Antibody side chains at the RimO TRAM domain

A surface that mixes exposed tyrosine rings with a loop rich in aspartate poses a chemical problem: a binder must cover nonpolar groups while leaving nearby charges either hydrated or paired. Here that surface belongs to the TRAM domain of the ribosomal protein uS12 methylthiotransferase RimO from Rippkaea orientalis, and the binder is an antibody Fv. All structures and binding effects below come from computation, not experiment.

Target sequence: QNCIGQTVPVLIEQENPQTGQLIGRSPRFAPEVDGLVYVQGEAPLNTIVPVQITHADVYDLYGKTNL

Starting antibody: VH: EVQLVQSGAEVKKPGSSVKVSCKASGGSISDYPYSWVRQAPGQGLEWMGGIFADFNIINYAQKFQGRVTITADESTSTAYMELSSLRSEDTAVYYCARRRLRDRGLDIWGQGTLVTVSS VL: NFMLTQPHSVSESPGKTVTISCTRSSGSIDSSILYWYQQRPGSAPTTVIYRGDERFSGVPDRFSGSIDSSSNSASLTISGLKTEDEADYYCQSSLKSPLSVVFGGGTKLTVL

The predicted pose of the binder on its target:
């Protein structure tokens, strides 16, 4: 139902170079669900990092890394 | 309970800019998305753009891209919308609204700010 | 991108039932992000229906929402019409991108 408060693995796929916004995907979701995880913090591209989920919307999740 | 309180009505000349404020009383301006919506007299609701300040996400409707700037100041719990190069067709009531994440609806609305653009 | 098309106006007599449609132009209509707002003159909109068919707190049960996948549309139905229901009604959905909001064109309901 609700992932808020959970820490999930997120593969960091993109960084917005203007804002530093990180975007990734979590292998924990079903294959047909193509939601993004917007990540606050720092992480190298193409790495899997732990992300604590703070917000969820219908398509995407929002969370923090560097806990 | 969160309330959105907007700045007062403004009368502007064509070519100028207006900056409307929206204070989130009883809550944070940064931990939910906030949208700006306008309504010209006798017309429908028109989304202008929004901000999710905690995540540095700002998105503008294409019609307003280049003329609208949306910002937030967390220290005062206030969002701002600035519309530049004003024309008479920008005469409208401008609303701010808080956006729910799970279902993307606008659940809390400010009282609206009338901006009149006339010579 | 898509549009939400509503009839420009509808009218009906007190005590009767009216239905306001909201048709999505492309892509499947999604009840999970579908809202209906009521707006009276001089006031900000207020939520009537959220998630396609759920009434917002304080909304009378004569207001109902539904989704019809075959016509790719949502409907707001108001039974037992009262004169205070005279207002503008907007449906709203969203694009996939964060923050996006898509409004229908709005429907003026006249109760006479």
């Amino acid at each position: 139902q609700n992932c808020i408060g959970q820490t999930v693995p997120v593969l960091i796929e993109q960084e917005n170079p203007q804002t530093g916004q990180l975007i990734g995907r979590s292998p924990r979701f079903a294959p047909e669900v193509d939601g993004l995880v917007y990540v606050q913090g720092e992480a190298p591209l193409n790495t899997i990092v732990p992300v604590q989920i703070t917000h969820a919307d219908v398509y995407d999740l929002y969370g923090k890394t560097n806990l | 309970e969160v309330q959105l309180v907007q700045s007062g009505a403004e009368v502007k000349k064509p070519g100028s800019s207006v900056k409307v404020s929206c204070k989130a009383s009883g809550g944070s301006i940064s931990d939910y998305p906030y949208s700006w919506v306008r309504q010209a007299p006798g017309q429908g609701l028109e989304w202008m753009g929004g901000i999710f300040a905690d995540f540095n996400i700002i998105n503008y409707a294409q019609k307003f891209q280049g003329r609208v700037t949306i910002t937030a100041d967390e220290s005062t719990s206030t969002a701002y919308m600035e519309l530049s190069s004003l024309r008479s067709e920008d005469t409208a009531v401008y609303y701010c609204a808080r956006r729910r994440l799970r279902d993307r609806g606008l659940d809390i609305w400010g009282q609206g700010t009338l901006v009149t653009v006339s010579s | 991108n898509f549009m939400l098309t509503q009839p420009h106006s509808v009218s009906e007599s007190p005590g009767k039932t009216v239905t306001i449609s909201c048709t999505r132009s492309s892509g499947s209509i999604d009840s999970s992000i579908l809202y209906w707002y009521q707006q009276r003159p001089g006031s900000a909109p207020t939520t009537v229906i959220y998630r396609g068919d759920e009434r917002f707190s304080g909304v009378p049960d004569r207001f109902s929402g539904s989704i019809d996948s075959s016509s790719n549309s949502a409907s707001l139905t108001i039974s037992g019409l009262k004169t205070e229901d005279e207002a503008d009604y907007y449906c709203q959905s969203s694009l996939k991108s964060p923050l996006s909001v898509v409004f229908g064109g709005g429907t003026k309901l006249t109760v006479l």

Antibody residues are marked heavy or light and numbered sequentially along each chain. Each variant is built on and compared with the reference, the best design so far.

1. The first variant combines heavy p.Arg102Gly and p.Arg104Lys in CDR-H3. Heavy Arg102 only brushes the target, whereas heavy Arg104 forms salt bridges with target Asp57 and Asp60 and lies against Val58 and Tyr59. Predicted affinity decreases, and the starting design remains the reference. No reliable pose emerges. Lysine may not reproduce arginine's broad, flat charged group, or glycine may loosen the loop.

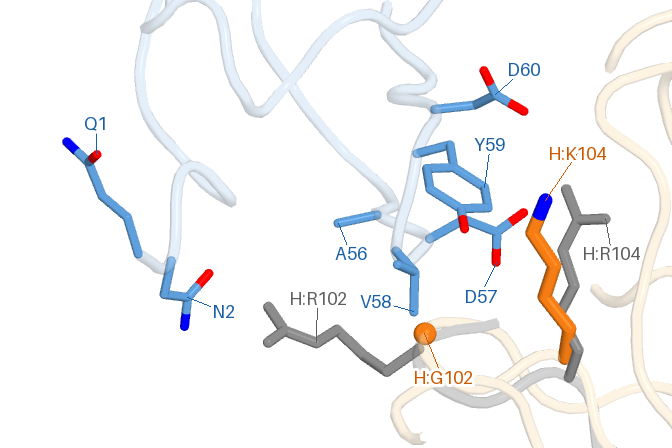
Heavy p.Arg102Gly and p.Arg104Lys near target Asp57 to Asp60, with old side chains gray, new ones orange and target residues blue. Each close-up shows one of several predicted models, with close polar atoms joined by dashes; the text follows the consensus of the predictions, so the two can differ.

2. Heavy p.Asn56Phe and light p.Asp30Glu replace residues that graze target Thr19 and Tyr59, respectively. Predicted affinity is essentially unchanged, so neither swap is kept. Heavy Phe56 now rests on target Thr19, and light Glu30 hydrogen-bonds to target Tyr59. Added contacts need not bring a net benefit.

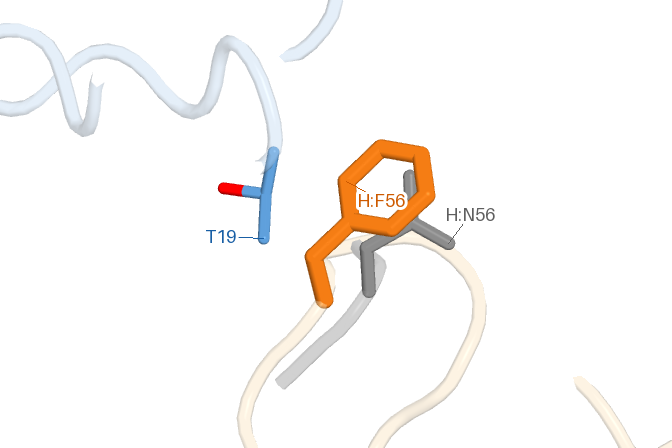
Heavy p.Asn56Phe beside target Thr19.

3. Heavy p.Arg99Glu changes a residue with no lasting target contact, and heavy p.Arg102Pro one that skims target Gln1 and Ala56 to Val58. Predicted affinity increases, making this variant the reference. Heavy Pro102 packs against target Asp57. Elsewhere, heavy Phe55 reaches target Val39 and heavy Asn56 gains hydrogen bonds to target Thr19 and Gln21, while heavy Leu101 leaves target Asp57 and heavy Arg104 leaves target Val58. Proline may stiffen CDR-H3 in a useful shape, though either swap could be responsible.

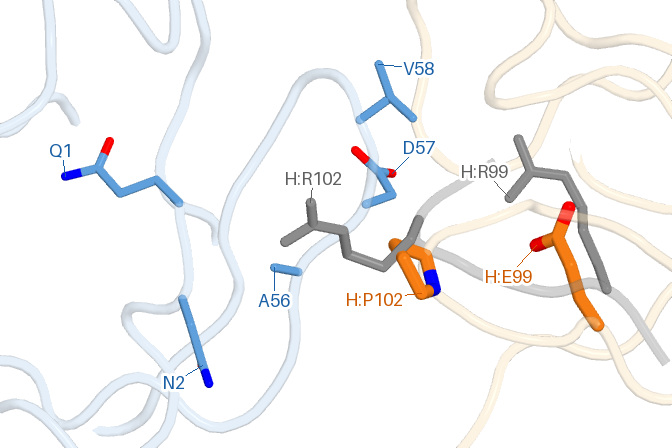
Heavy p.Arg99Glu and p.Arg102Pro, shown with target Gln1, Ala56, Asp57 and Val58.

4. Heavy p.Phe52Ile removes a ring lying against target His55 and Tyr62, and light p.Pro98Tyr replaces a proline resting on target Tyr38. Predicted affinity decreases sharply, and both swaps are dropped. The complex cannot be placed with confidence. Isoleucine plausibly lacks the flat face those target rings accommodate, while tyrosine may crowd the proline's site or reshape CDR-L3.

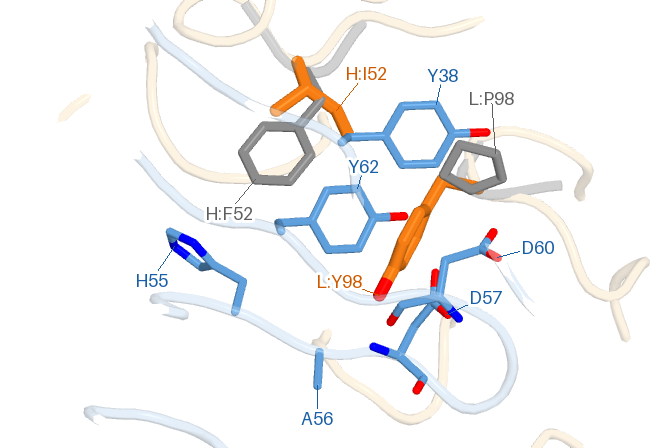
Heavy p.Phe52Ile and light p.Pro98Tyr laid onto the reference pose, near target Tyr38, His55 and Tyr62.

5. Heavy p.Asp54Phe and p.Phe55Tyr alter neighbors in CDR-H2. Heavy Asp54 hardly meets target Gln40, but heavy Phe55 nestles among target Tyr38, Val39, Gln40, Tyr62 and Gly63. The result is a large decrease in predicted affinity, and the reference stands. Without a dependable pose, the cause is conjecture: the hydroxyl may find no room or partner, or the extra ring may distort the loop.

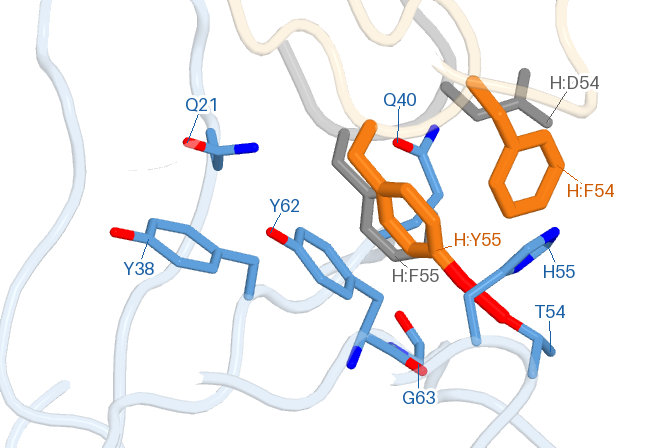
Heavy p.Asp54Phe and p.Phe55Tyr with target Tyr38, Gln40 and Tyr62.

6. Heavy p.Ile57Met replaces a branched side chain seated on target Tyr38 and Tyr62, while light p.Ser32Met changes one just within reach of target Val58. Predicted affinity decreases, so the pair is discarded. Heavy Met57 keeps both tyrosines and adds target Gln21, but heavy Asn56 loses its backbone hydrogen bond to that glutamine. Light Met32 makes no stable contact. The lost bond and the cost of ordering a flexible methionine may outweigh the added packing.

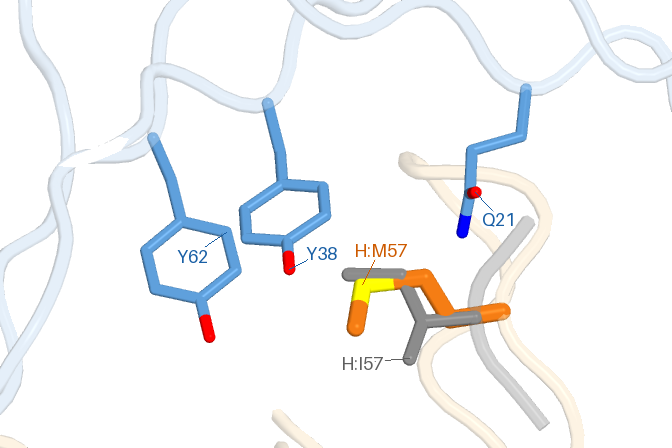
Heavy p.Ile57Met among target Gln21, Tyr38 and Tyr62.

7. Heavy p.Asp54His and p.Phe55Asn change the aspartate at the edge of target Gln40 and the ring beside target Tyr38 and Tyr62. Predicted affinity decreases greatly, and neither swap goes forward. The binding geometry is uncertain, but a small, polar asparagine probably cannot cover the surface that phenylalanine does. The histidine may contribute too.

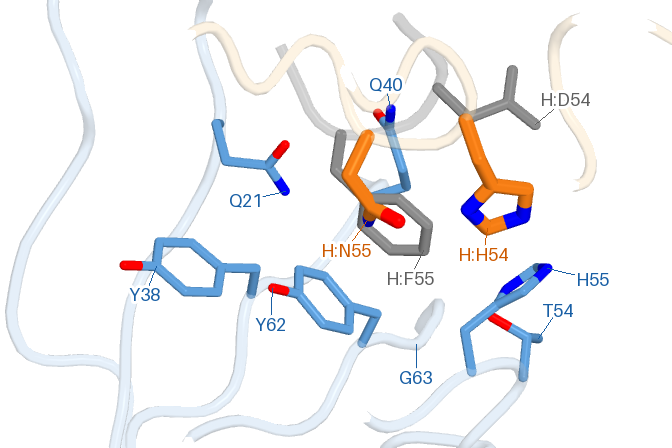
Heavy p.Asp54His and p.Phe55Asn with target Tyr38, Gln40 and Tyr62.

8. Heavy p.Phe55His exchanges that same ring for another. It comes with light p.Lys96Glu, which reverses the charge of a residue that forms a salt bridge with target Asp34 and leans on Tyr59. A decrease in predicted affinity leaves the reference in place. Heavy His55 retains only target Tyr62 and Gly63, and light Glu96 keeps target Tyr59 but not the bridge. Heavy Phe52 parts from target His55 and heavy Asn56 from target Gln21, although heavy Arg104 gains a salt bridge to target Asp60. Reduced packing and charge repulsion are both plausible causes.

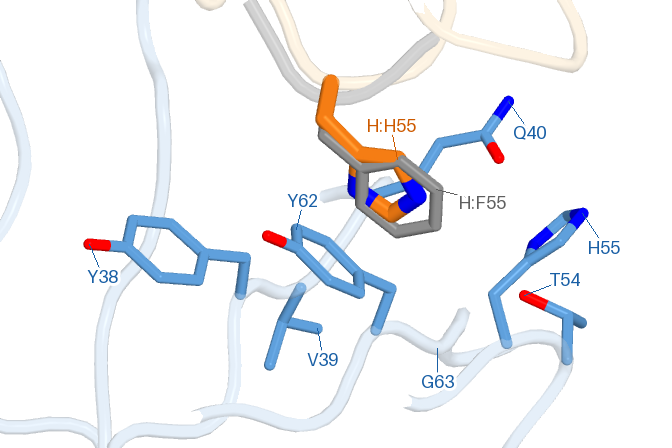
Heavy p.Phe55His near target Tyr38 to Gln40, Tyr62 and Gly63.

9. Heavy p.Ile57Glu puts a charge where isoleucine meets target Tyr38 and Tyr62, and light p.Ile33Phe enlarges a residue touching target Val58. Predicted affinity decreases, and the variant is set aside. Heavy Glu57 hydrogen-bonds to target Tyr62 but loses Tyr38, and nearby backbone hydrogen bonds rearrange. Light Phe33 covers target Val58 and Tyr59. Stripping water from a carboxylate may cost more than the new contacts repay.

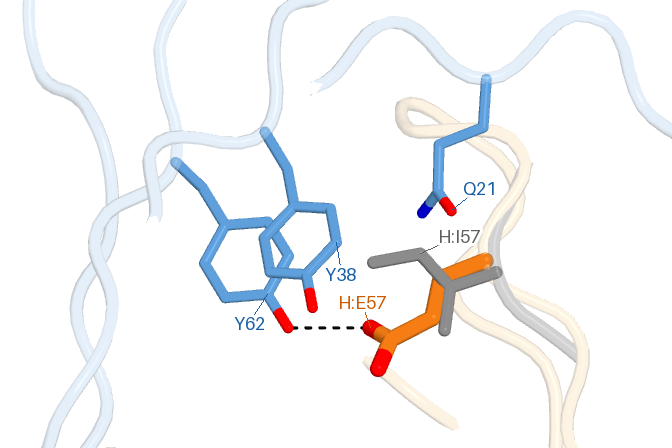
Heavy p.Ile57Glu beside target Gln21, Tyr38 and Tyr62.

10. Heavy p.Pro102Phe replaces the proline against target Asp57, and light p.Ser94Leu a serine that skirts target Tyr59. Predicted affinity decreases steeply, so both old residues stay. No trustworthy pose is available to explain this. Losing proline's backbone restraint could matter, as could added bulk at either position.

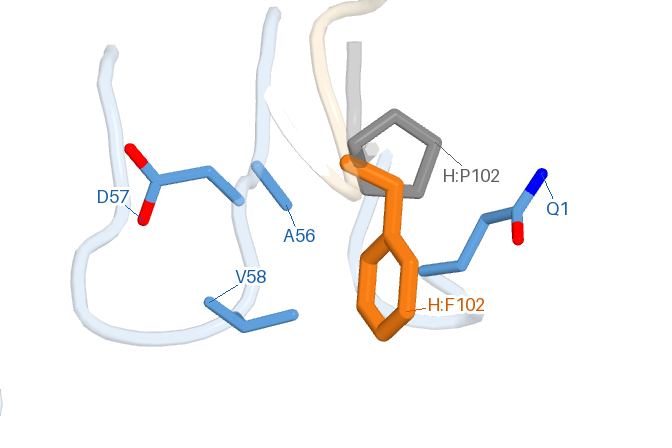
Heavy p.Pro102Phe with target Gln1, Ala56, Asp57 and Val58.

11. Heavy p.Tyr32His changes a ring that lies on target His55, while light p.Ser32Gly trims a residue in faint contact with target Val58. Predicted affinity holds roughly steady, and the reference is retained. Heavy His32 has no persistent contact, light Gly32 grazes target Tyr59, and light Ser31 gains a backbone hydrogen bond to that tyrosine. These contacts may be minor, or the loss and gain may cancel.

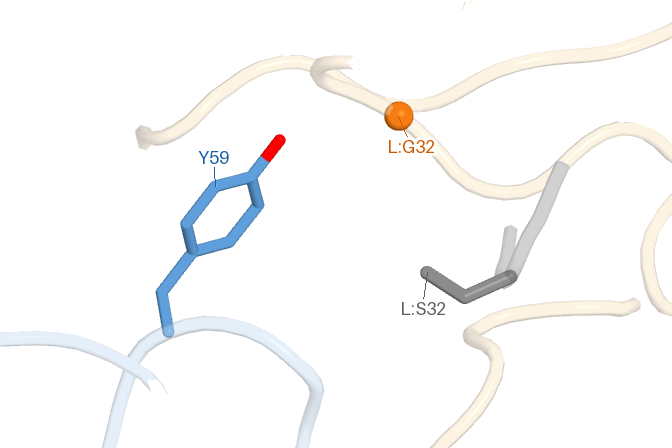
Light p.Ser32Gly near target Tyr59, with the reference laid onto the variant's pose.

12. Heavy p.Asn56Leu is paired with light p.Asp30Ser. Heavy Asn56 lies along target Thr19, Gly20 and Gln21, hydrogen-bonding to the threonine's backbone and, through its own backbone, to the glutamine. Light Asp30 scarcely reaches target Tyr59. Predicted affinity increases greatly, and this variant becomes the reference. Heavy Leu56 preserves the packing and the bond to target Gln21, giving up the bond to Thr19, while light Ser30 makes no steady contact. The contacts alone do not explain the gain. Leucine may be cheaper to bury than asparagine and fit better than the earlier phenylalanine. Alternatively, serine may help by removing a negative charge near the acidic loop, which glutamate had preserved.

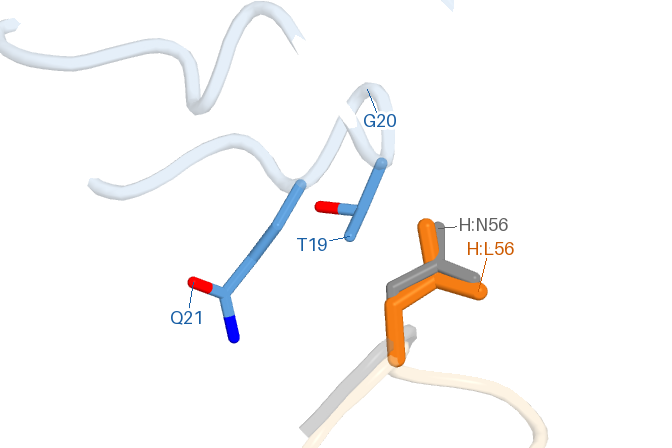
Heavy p.Asn56Leu along target Thr19, Gly20 and Gln21.

13. Heavy p.Arg104Glu reverses the charge of a residue now packed against target Asp57 and Tyr59, and light p.Pro98Leu replaces the proline on target Tyr38. Predicted affinity decreases sharply, and the swaps are rejected. No convincing pose is found. Glutamate would probably be repelled by the target's aspartates, and leucine may alter the turn of CDR-L3.

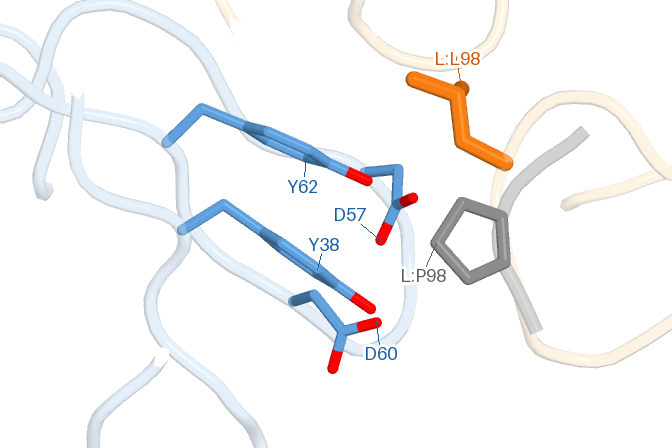
Light p.Pro98Leu with target Tyr38, Asp57, Asp60 and Tyr62.

14. Heavy p.Arg104Ile and light p.Pro98Phe bring nonpolar side chains to those same contacts, at the target's acidic loop and Tyr38. The decrease in predicted affinity is large, and the reference is unchanged. The pose is unresolved. Repulsion cannot be the explanation here, which suggests that arginine's reach and charge, proline's compact ring, or both are important.

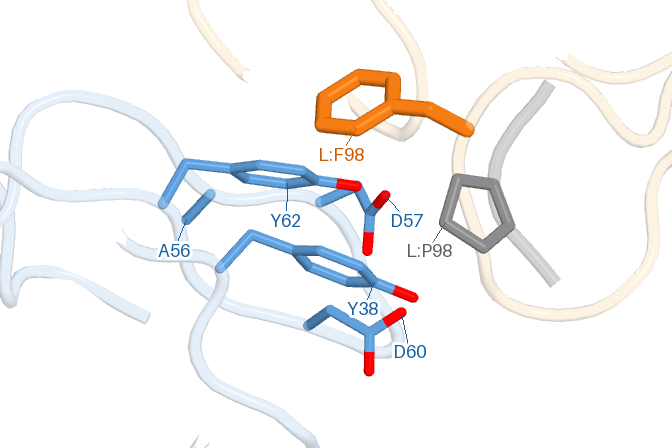
Light p.Pro98Phe laid onto the reference pose, near target Tyr38, Asp57, Asp60 and Tyr62.

15. Heavy p.Phe52Leu replaces the ring against target His55 and Tyr62, and light p.Pro98Val the proline against target Tyr38. Predicted affinity decreases greatly, so neither is adopted. Heavy Leu52 holds only target Tyr62. Light Val98 loses target Tyr38 and merely brushes Asp57 and Tyr62, while heavy Arg104 stops packing against target Asp57. Shape appears to matter beyond hydrophobicity, though the two effects cannot be separated.

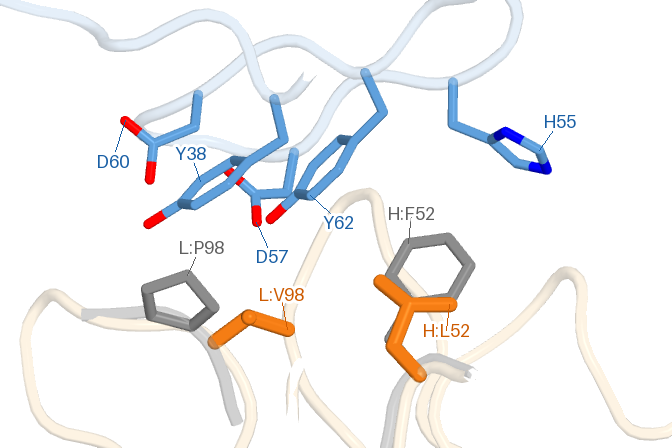
Heavy p.Phe52Leu and light p.Pro98Val with target Tyr38, His55, Asp57 and Tyr62.

The best design overall is variant 12, carrying heavy p.Asn56Leu, p.Arg99Glu and p.Arg102Pro with light p.Asp30Ser. Its predicted affinity is far above that of the start, and its interface is modelled with moderate confidence.

Final antibody: VH: EVQLVQSGAEVKKPGSSVKVSCKASGGSISDYPYSWVRQAPGQGLEWMGGIFADFLIINYAQKFQGRVTITADESTSTAYMELSSLRSEDTAVYYCARERLPDRGLDIWGQGTLVTVSS VL: NFMLTQPHSVSESPGKTVTISCTRSSGSISSSILYWYQQRPGSAPTTVIYRGDERFSGVPDRFSGSIDSSSNSASLTISGLKTEDEADYYCQSSLKSPLSVVFGGGTKLTVL

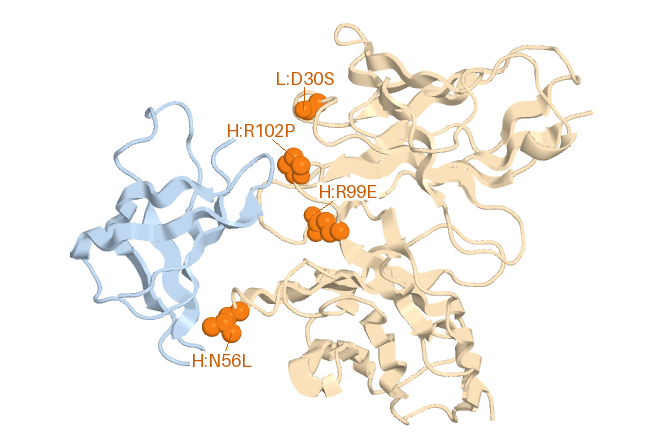
The final complex, with the target pale blue, the antibody pale orange and side chains that differ from the start as orange spheres.

On this target's strands, the predictions favor closely fitted nonpolar side chains. Heavy Phe52, Phe55 and Ile57, with light Pro98, cover the patch formed by target Tyr38, His55 and Tyr62. Heavy Leu56 extends the cover over target Thr19 to Gln21, supported by backbone hydrogen bonds to the glutamine.

At the acidic loop, they favor a rigid heavy Pro102, which packs against target Asp57 and shares a backbone hydrogen bond with Val58, and a long, positive heavy Arg104, although its salt bridges do not persist across models. Light Ile33 and Lys96 add packing around target Val58 and Tyr59. Heavy Glu99 and light Ser30 belong to the favored pairs without making steady contact.

Because every swap comes with a partner, these individual preferences remain inferences. With that limit, the predictions argue against shrinking the two heavy-chain phenylalanines, adding polar or charged groups over the tyrosine patch, placing acids at heavy 104 or light 96, and replacing heavy Pro102, heavy Arg104 or light Pro98.